# Side-chain replacements in a nanobody against a Burkholderiales pilus formation protein

The target is the pilus formation protein N-terminal domain-containing protein from Burkholderiales.

Target sequence, possibly a single domain: MNRVLRTNSMRSASFRLGLAMLLCWMSAGMAQAQLQRLFPSGSLKGMASFGSWPDITINCVPYTLGPGVRVLDAEQRVVLTGQLPGLESAVVFLRDASGSVFRVWLVSPKDPSLATVPNAASNCGFGAG

Starting nanobody, numbered sequentially along the chain: QVQLVESGGGLVQAGGSLRLSCAASGYIRSILGMGWFRQAPGKEREGVAAMMWSFGNTLYADSVKGRFTISRDKGKNTVYLQMDSLKPEDTATYYCAAKVIVSRGGVELHWGQGTQVTVSS

Computed backbone of the complex, before any changes:
């Protein structure tokens, strides 16, 4: 269960969806993608566990929250840093050039906007043994 | 430093049950997962069952699916293996393993000393 699942089809899905919508007769061709634009290029998704500041583990890979990090809940409200320890959630996250996490969105794992977001690498297996 | 202490092994007749426990202690920043491996004499060590710590996802070897159940108590840093319908083929030394983040942020894999399970026919 804990292997990284990467769907290579996600990298080209927005281009193919654009072409498919041209074939659609419906006047509703405007709206399908608007919620999916919430996540910047370079975002990844995974299952996160927040530790003591500044620790976050995503797919069993340790990361560090940057000092200016914003964590946003499903209602786009800022989660205060004192509220993070012990929190476990599916997330979308974005790293800066140093590799620190500077944006986290708490998401439902069933959120359809996640379909285009790549999975983060996983280190959840016991592969060394 | 991290220590893993297994308990619960022993001798049991085929068809019987045992429950193994493994408690993790020491300088652990967080536990990523814990699991069980076994090694029979003359054989290579093999994975038996594993559990991801935060979300509780499990993985089982095909040879034990439906007979063994892994569970955890997060508050005690303890993993359990309930072994039912035991067969002589399950005879082995059972080792607890833990993948942890230690104080410096590194990921380490630690092993217990093992507990013997012997299943007589």

All structures and effects described here are a model's predictions, unverified by experiment.

1. The first candidate makes A98S in the nanobody's CDR3, where Ala98 only grazes the target's Phe126. Predicted binding is essentially unchanged, and the starting design remains the reference. Ser98 is just as marginal a contact, so its hydroxyl seems to add little, although elsewhere the binder's Phe55 picks up the target's Ser89.

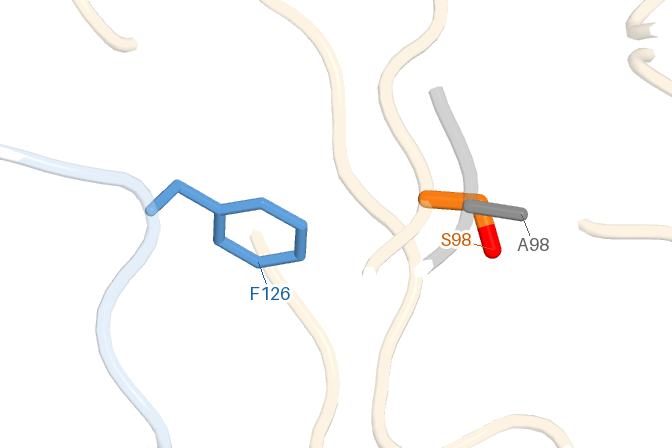
A98S near the target's Phe126, with the old side chain gray, the new one orange and the target residue blue. Dashes in these pictures mark polar contacts in a single prediction; only those that persist from model to model count as bonds in the text.

2. G33Y puts an aromatic ring on Gly33, a CDR1 residue in faint contact with the target's Phe126. The candidate is predicted to bind far worse. The model cannot place it reliably, so there are no new contacts to read, but tyrosine may be too large for the space beside Phe126.

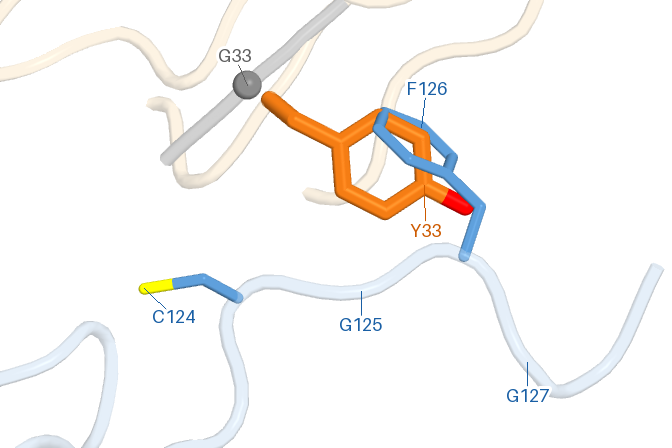
G33Y overlaid on the reference pose, with target residues Cys124 to Gly127.

3. R29N and L32R come together in CDR1, where Arg29 lies against the target's Asp55 in a salt bridge and Leu32 rests on its Cys60. The pair is predicted to impair binding severely, and no dependable pose emerges. Asparagine gives up the charge pairing, while arginine brings a charge to a nonpolar contact. Either could be responsible.

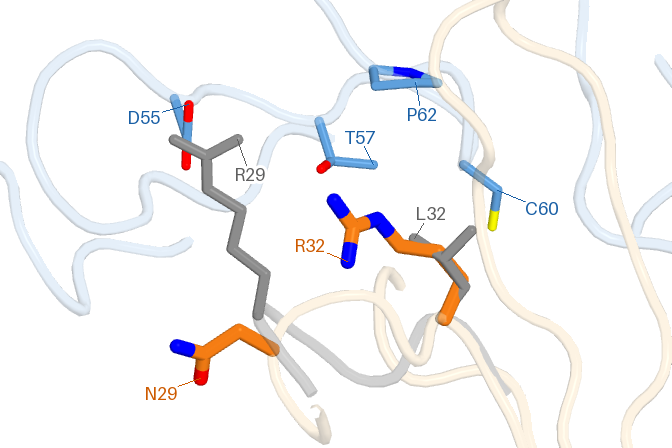
R29N and L32R overlaid on the reference pose, with the target's Asp55, Thr57, Cys60 and Pro62.

4. M34L replaces a CDR1 methionine that just brushes the target's Phe126. This candidate comes out behind in the prediction, with an uncertain placement. So slight a contact does not explain the result; perhaps branched leucine supports the loop less well than flexible methionine.

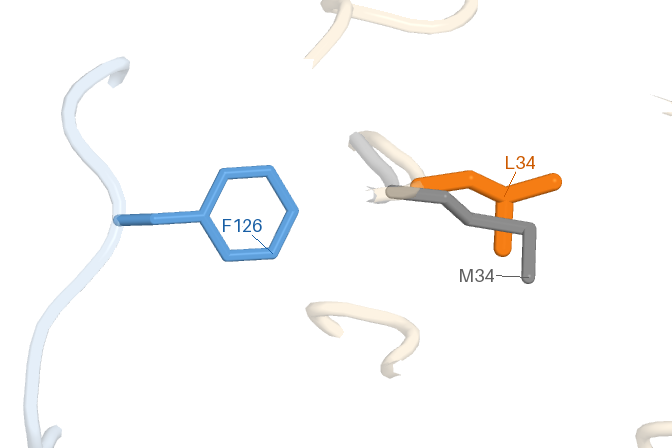
M34L beside the target's Phe126.

5. S30K in CDR1 is paired with G105T in CDR3. Ser30 has no consistent partner, and Gly105 lightly touches the target's Pro62. Together the replacements are predicted to strengthen binding, and the candidate becomes the reference. Lys30 hydrogen-bonds to the target's Ser49 and lies along its Thr57, Thr105 makes no lasting contact, and the binder's Phe55 gains the target's Ser89. Lysine's long stem and polar tip offer a plausible explanation, though the two replacements are not tested separately.

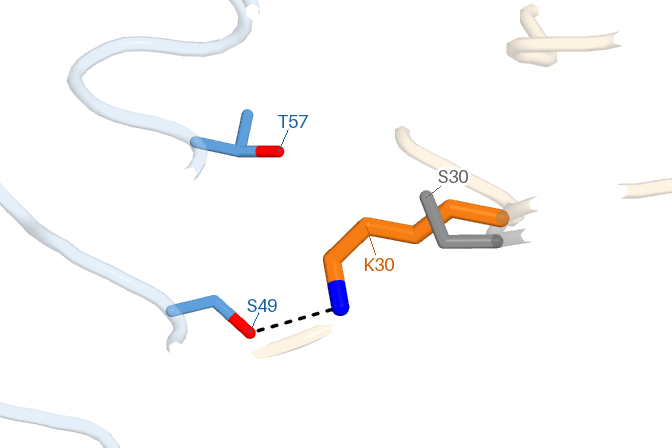
S30K with the target's Ser49 and Thr57.

6. The next candidate combines R29N and M34E in CDR1, changing the arginine paired with the target's Asp55 and the methionine at the edge of its Phe126. It falls far behind in the prediction and has no trustworthy pose. The lost salt bridge could account for this, as could a negative charge at a position that usually faces the nanobody's core.

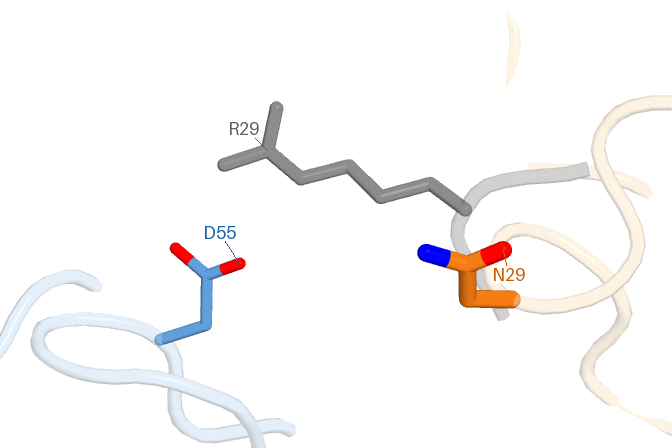
R29N overlaid on the reference pose, with the target's Asp55.

7. G33V returns to the CDR1 glycine that skims the target's Phe126. It is predicted to improve binding and is carried forward. Val33 packs against both Cys124 and Phe126 of the target. Taken with the tyrosine result, this suggests a small hydrophobic gap that glycine leaves empty, valine fills and an aromatic ring overcrowds.

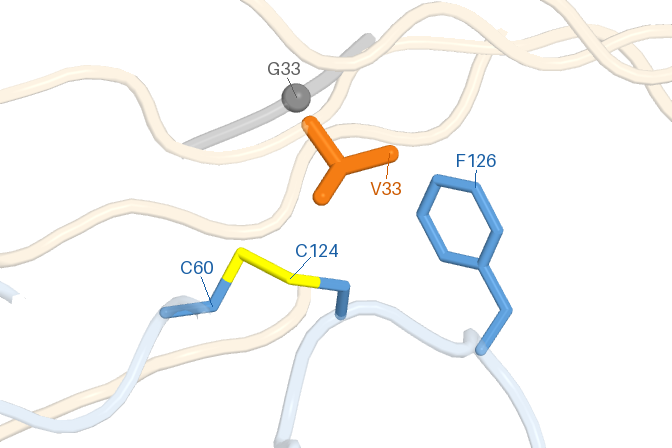
G33V among the target's Cys60, Cys124 and Phe126.

8. I101V and L109V each remove a carbon from CDR3. Ile101 makes glancing contact with the target's Thr57 and Pro62, and Leu109 leans on its Phe126. The candidate is predicted to bind better and takes over as the reference. Val109 still meets Phe126, while Val101 only grazes Thr57. With no contact gained, the cause is unclear, though smaller side chains may let the loop settle more easily.

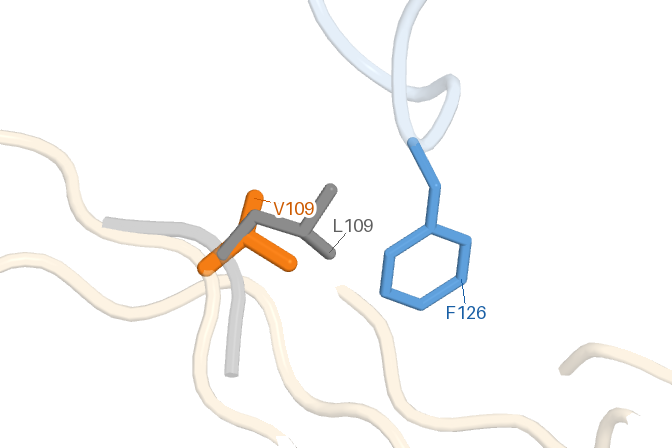
L109V beside the target's Phe126.

9. K30E reverses the charge of the CDR1 lysine, which in this reference both packs against and hydrogen-bonds to the target's Ser49. The replacement is predicted to weaken binding, so lysine stays. Glu30 hydrogen-bonds to the target's Ser49 and Thr57 but loses the packing. Hydrogen bonds alone seem insufficient here, and an acid may be unwelcome on a target face that carries Asp55 and Glu88.

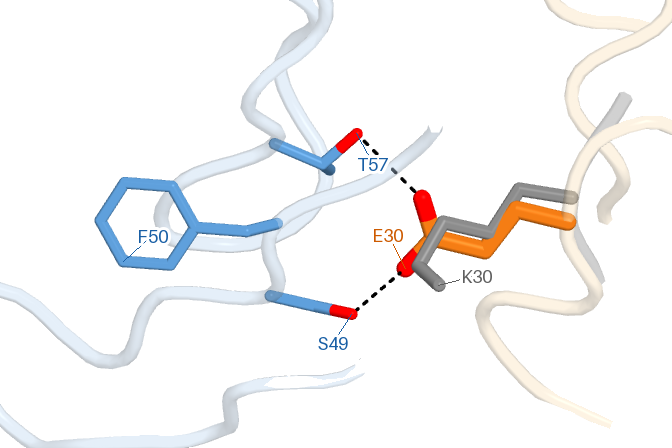
K30E with the target's Ser49, Phe50 and Thr57.

10. L32Y in CDR1 comes with V101T in CDR3. Leu32 sits against the target's Thr57 and Cys60, and Val101 just reaches the same threonine. Predicted binding is much worse, and the model settles on no clear arrangement. Tyrosine may crowd a site that suits leucine, or threonine may be too polar for position 101; this candidate cannot distinguish the two.

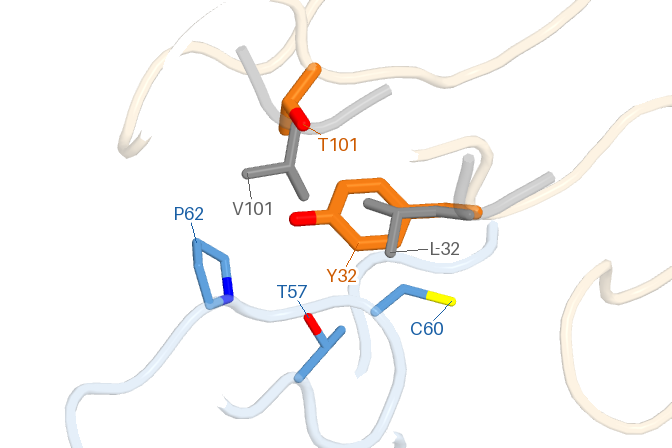
L32Y and V101T with the target's Thr57, Cys60 and Pro62.

11. L32M changes the same CDR1 leucine, on the target's Thr57 and Cys60, while F55L changes the CDR2 ring that spans its Met47, Ala48, Glu88 and Ser89. The pair is predicted to weaken binding greatly, leaving the pose unresolved. Both new residues are hydrophobic, so shape probably matters at one or both sites.

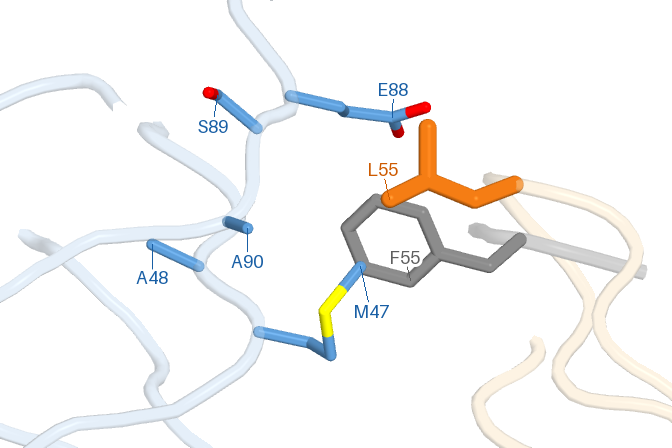
F55L with the target's Met47, Ala48, Glu88, Ser89 and Ala90.

12. F55L now appears alone, again replacing the ring that covers those four target residues. This candidate is predicted to bind far worse. Leu55 keeps the target's Met47 and Glu88 but loses Ala48 and Ser89, and new packing of the binder's Lys99 on the target's Phe126 does not compensate. The broad, flat ring apparently covers these strands in a way leucine cannot. F55L could therefore explain the previous result by itself, which leaves the effect of L32M unknown.

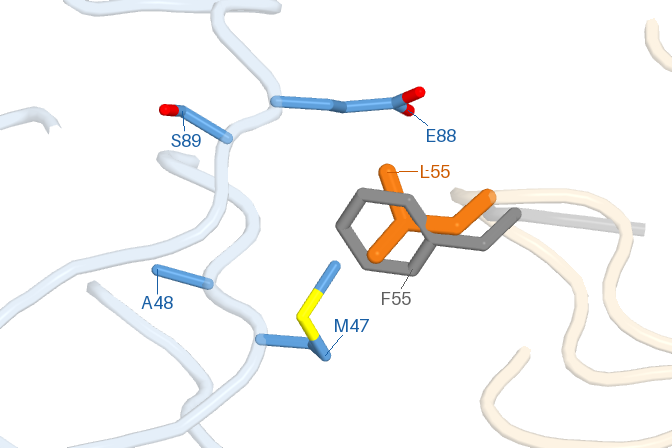
F55L with the target's Met47, Ala48, Glu88 and Ser89.

13. A97F enlarges an alanine at the base of CDR3 that already contacts the target's Phe126. It comes out ahead in the prediction and joins the reference. Phe97 packs on Phe126, and the binder's Ala50 now does too. Meanwhile its Val33 loses Phe126, and its Ser54 loses both packing and a hydrogen bond with the target's Glu88. Contact between the two aromatic rings probably outweighs those losses.

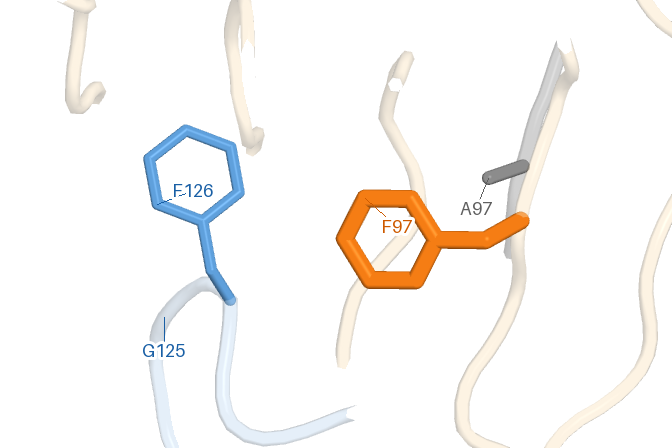
A97F with the target's Gly125 and Phe126.

14. K30N puts a shorter, neutral side chain in CDR1, where lysine hydrogen-bonds to the target's Ser49 and rests on its Thr57. It is predicted to impair binding and is not kept. Asn30 makes only a hydrogen bond to Thr57. As with glutamate, a polar contact remains while the packing disappears, suggesting that lysine's reach, and possibly its charge, is what counts.

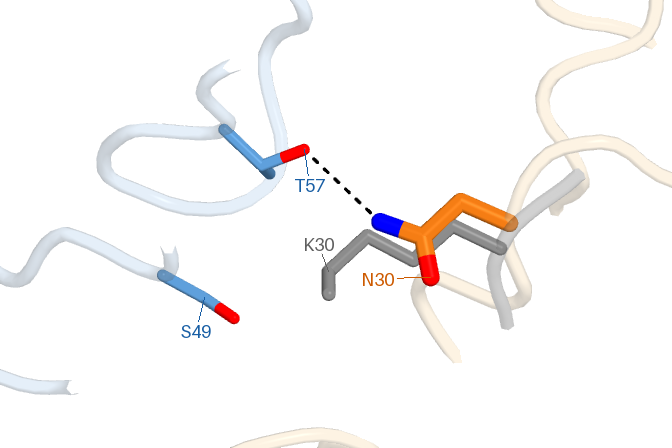
K30N with the target's Ser49 and Thr57.

15. M52A in CDR2 and F97L in CDR3 shrink residues that lie against the target's Cys124 and Phe126, respectively. The candidate is predicted to bind worse than the reference. Ala52 still touches Cys124 and the binder's Val33 gains the target's Cys60, but Leu97 has no stable contact. Losing the aromatic partner for Phe126 is a likely cost, although the smaller surface at position 52 may also contribute.

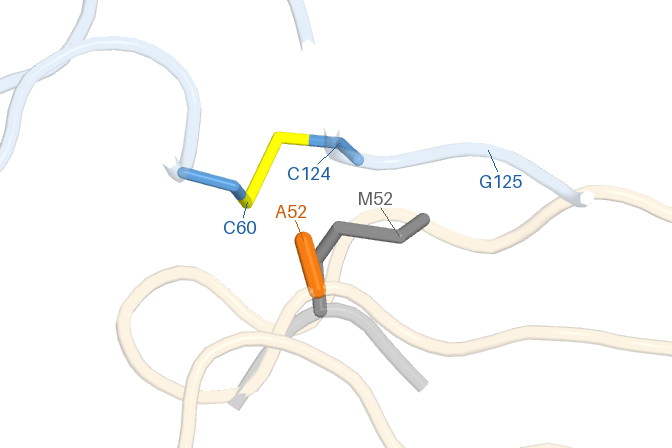
M52A with the target's Cys60, Cys124 and Gly125.

16. S54H replaces a CDR2 serine that hydrogen-bonds to the target's Ser49. It comes out behind in the prediction, and serine stays. His54 packs on the target's Ser49 and Glu88 and moves its hydrogen bond to Glu88, while the binder's Arg104 gains a salt bridge to the target's Asp55. These added contacts do not explain the decline. Possibly the bond to Ser49 is worth more, or the ring fits with some strain.

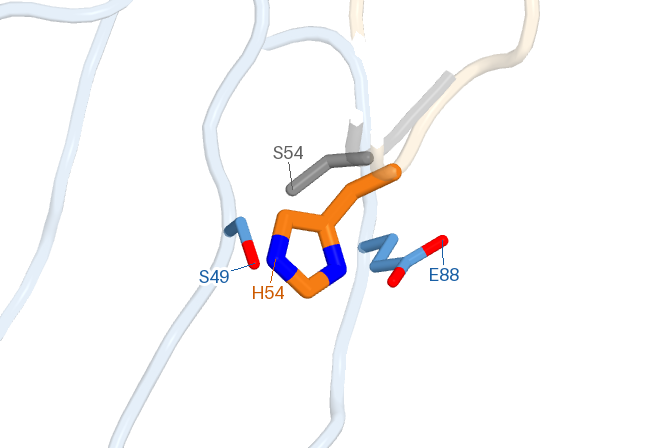
S54H with the target's Ser49 and Glu88.

The best design overall is candidate 13, which carries S30K, G33V, A97F, I101V, G105T and L109V. It is predicted to bind far better than the starting nanobody, and its interface is modelled with confidence.

Final sequence: QVQLVESGGGLVQAGGSLRLSCAASGYIRKILVMGWFRQAPGKEREGVAAMMWSFGNTLYADSVKGRFTISRDKGKNTVYLQMDSLKPEDTATYYCFAKVVVSRTGVEVHWGQGTQVTVSS

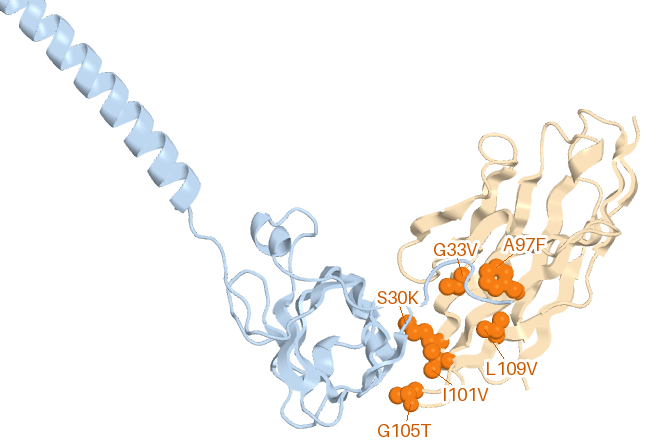
The whole final complex, with the target pale blue, the binder pale orange and the side chains that differ from the start as orange spheres.

The predictions favor a binder that surrounds the target's loop at Cys124 and Phe126 with fitted hydrophobic side chains. The nanobody's Phe37, Ala50, Leu59 and Phe97 gather around Phe126, its Val33 and Met52 meet Cys124, and its Lys99 hydrogen-bonds to the target's Asn123 and the backbone of Gly125. Among the residues tried, position 97 does best with an aromatic ring and position 33 with a small branched side chain.

On the target's strands, the model prefers a phenylalanine at binder position 55, along with a long lysine at 30 and a small serine at 54, both bonded to the target's Ser49. The binder's Arg29 and Lys74 supply positive charges for the target's Asp55 and Glu88, and its Leu32 covers Thr57 and Cys60. Arg29 and Leu32 look worth keeping, though neither is replaced alone. Likewise, valines at 101 and 109 are favored only as a pair.

In the binder, the predictions argue against a large ring at 33, leucine at 55, glutamate or asparagine at 30, histidine at 54, and disturbing Met34. Against this target, well-fitted packing generally seems to do more for predicted binding than extra polar contacts.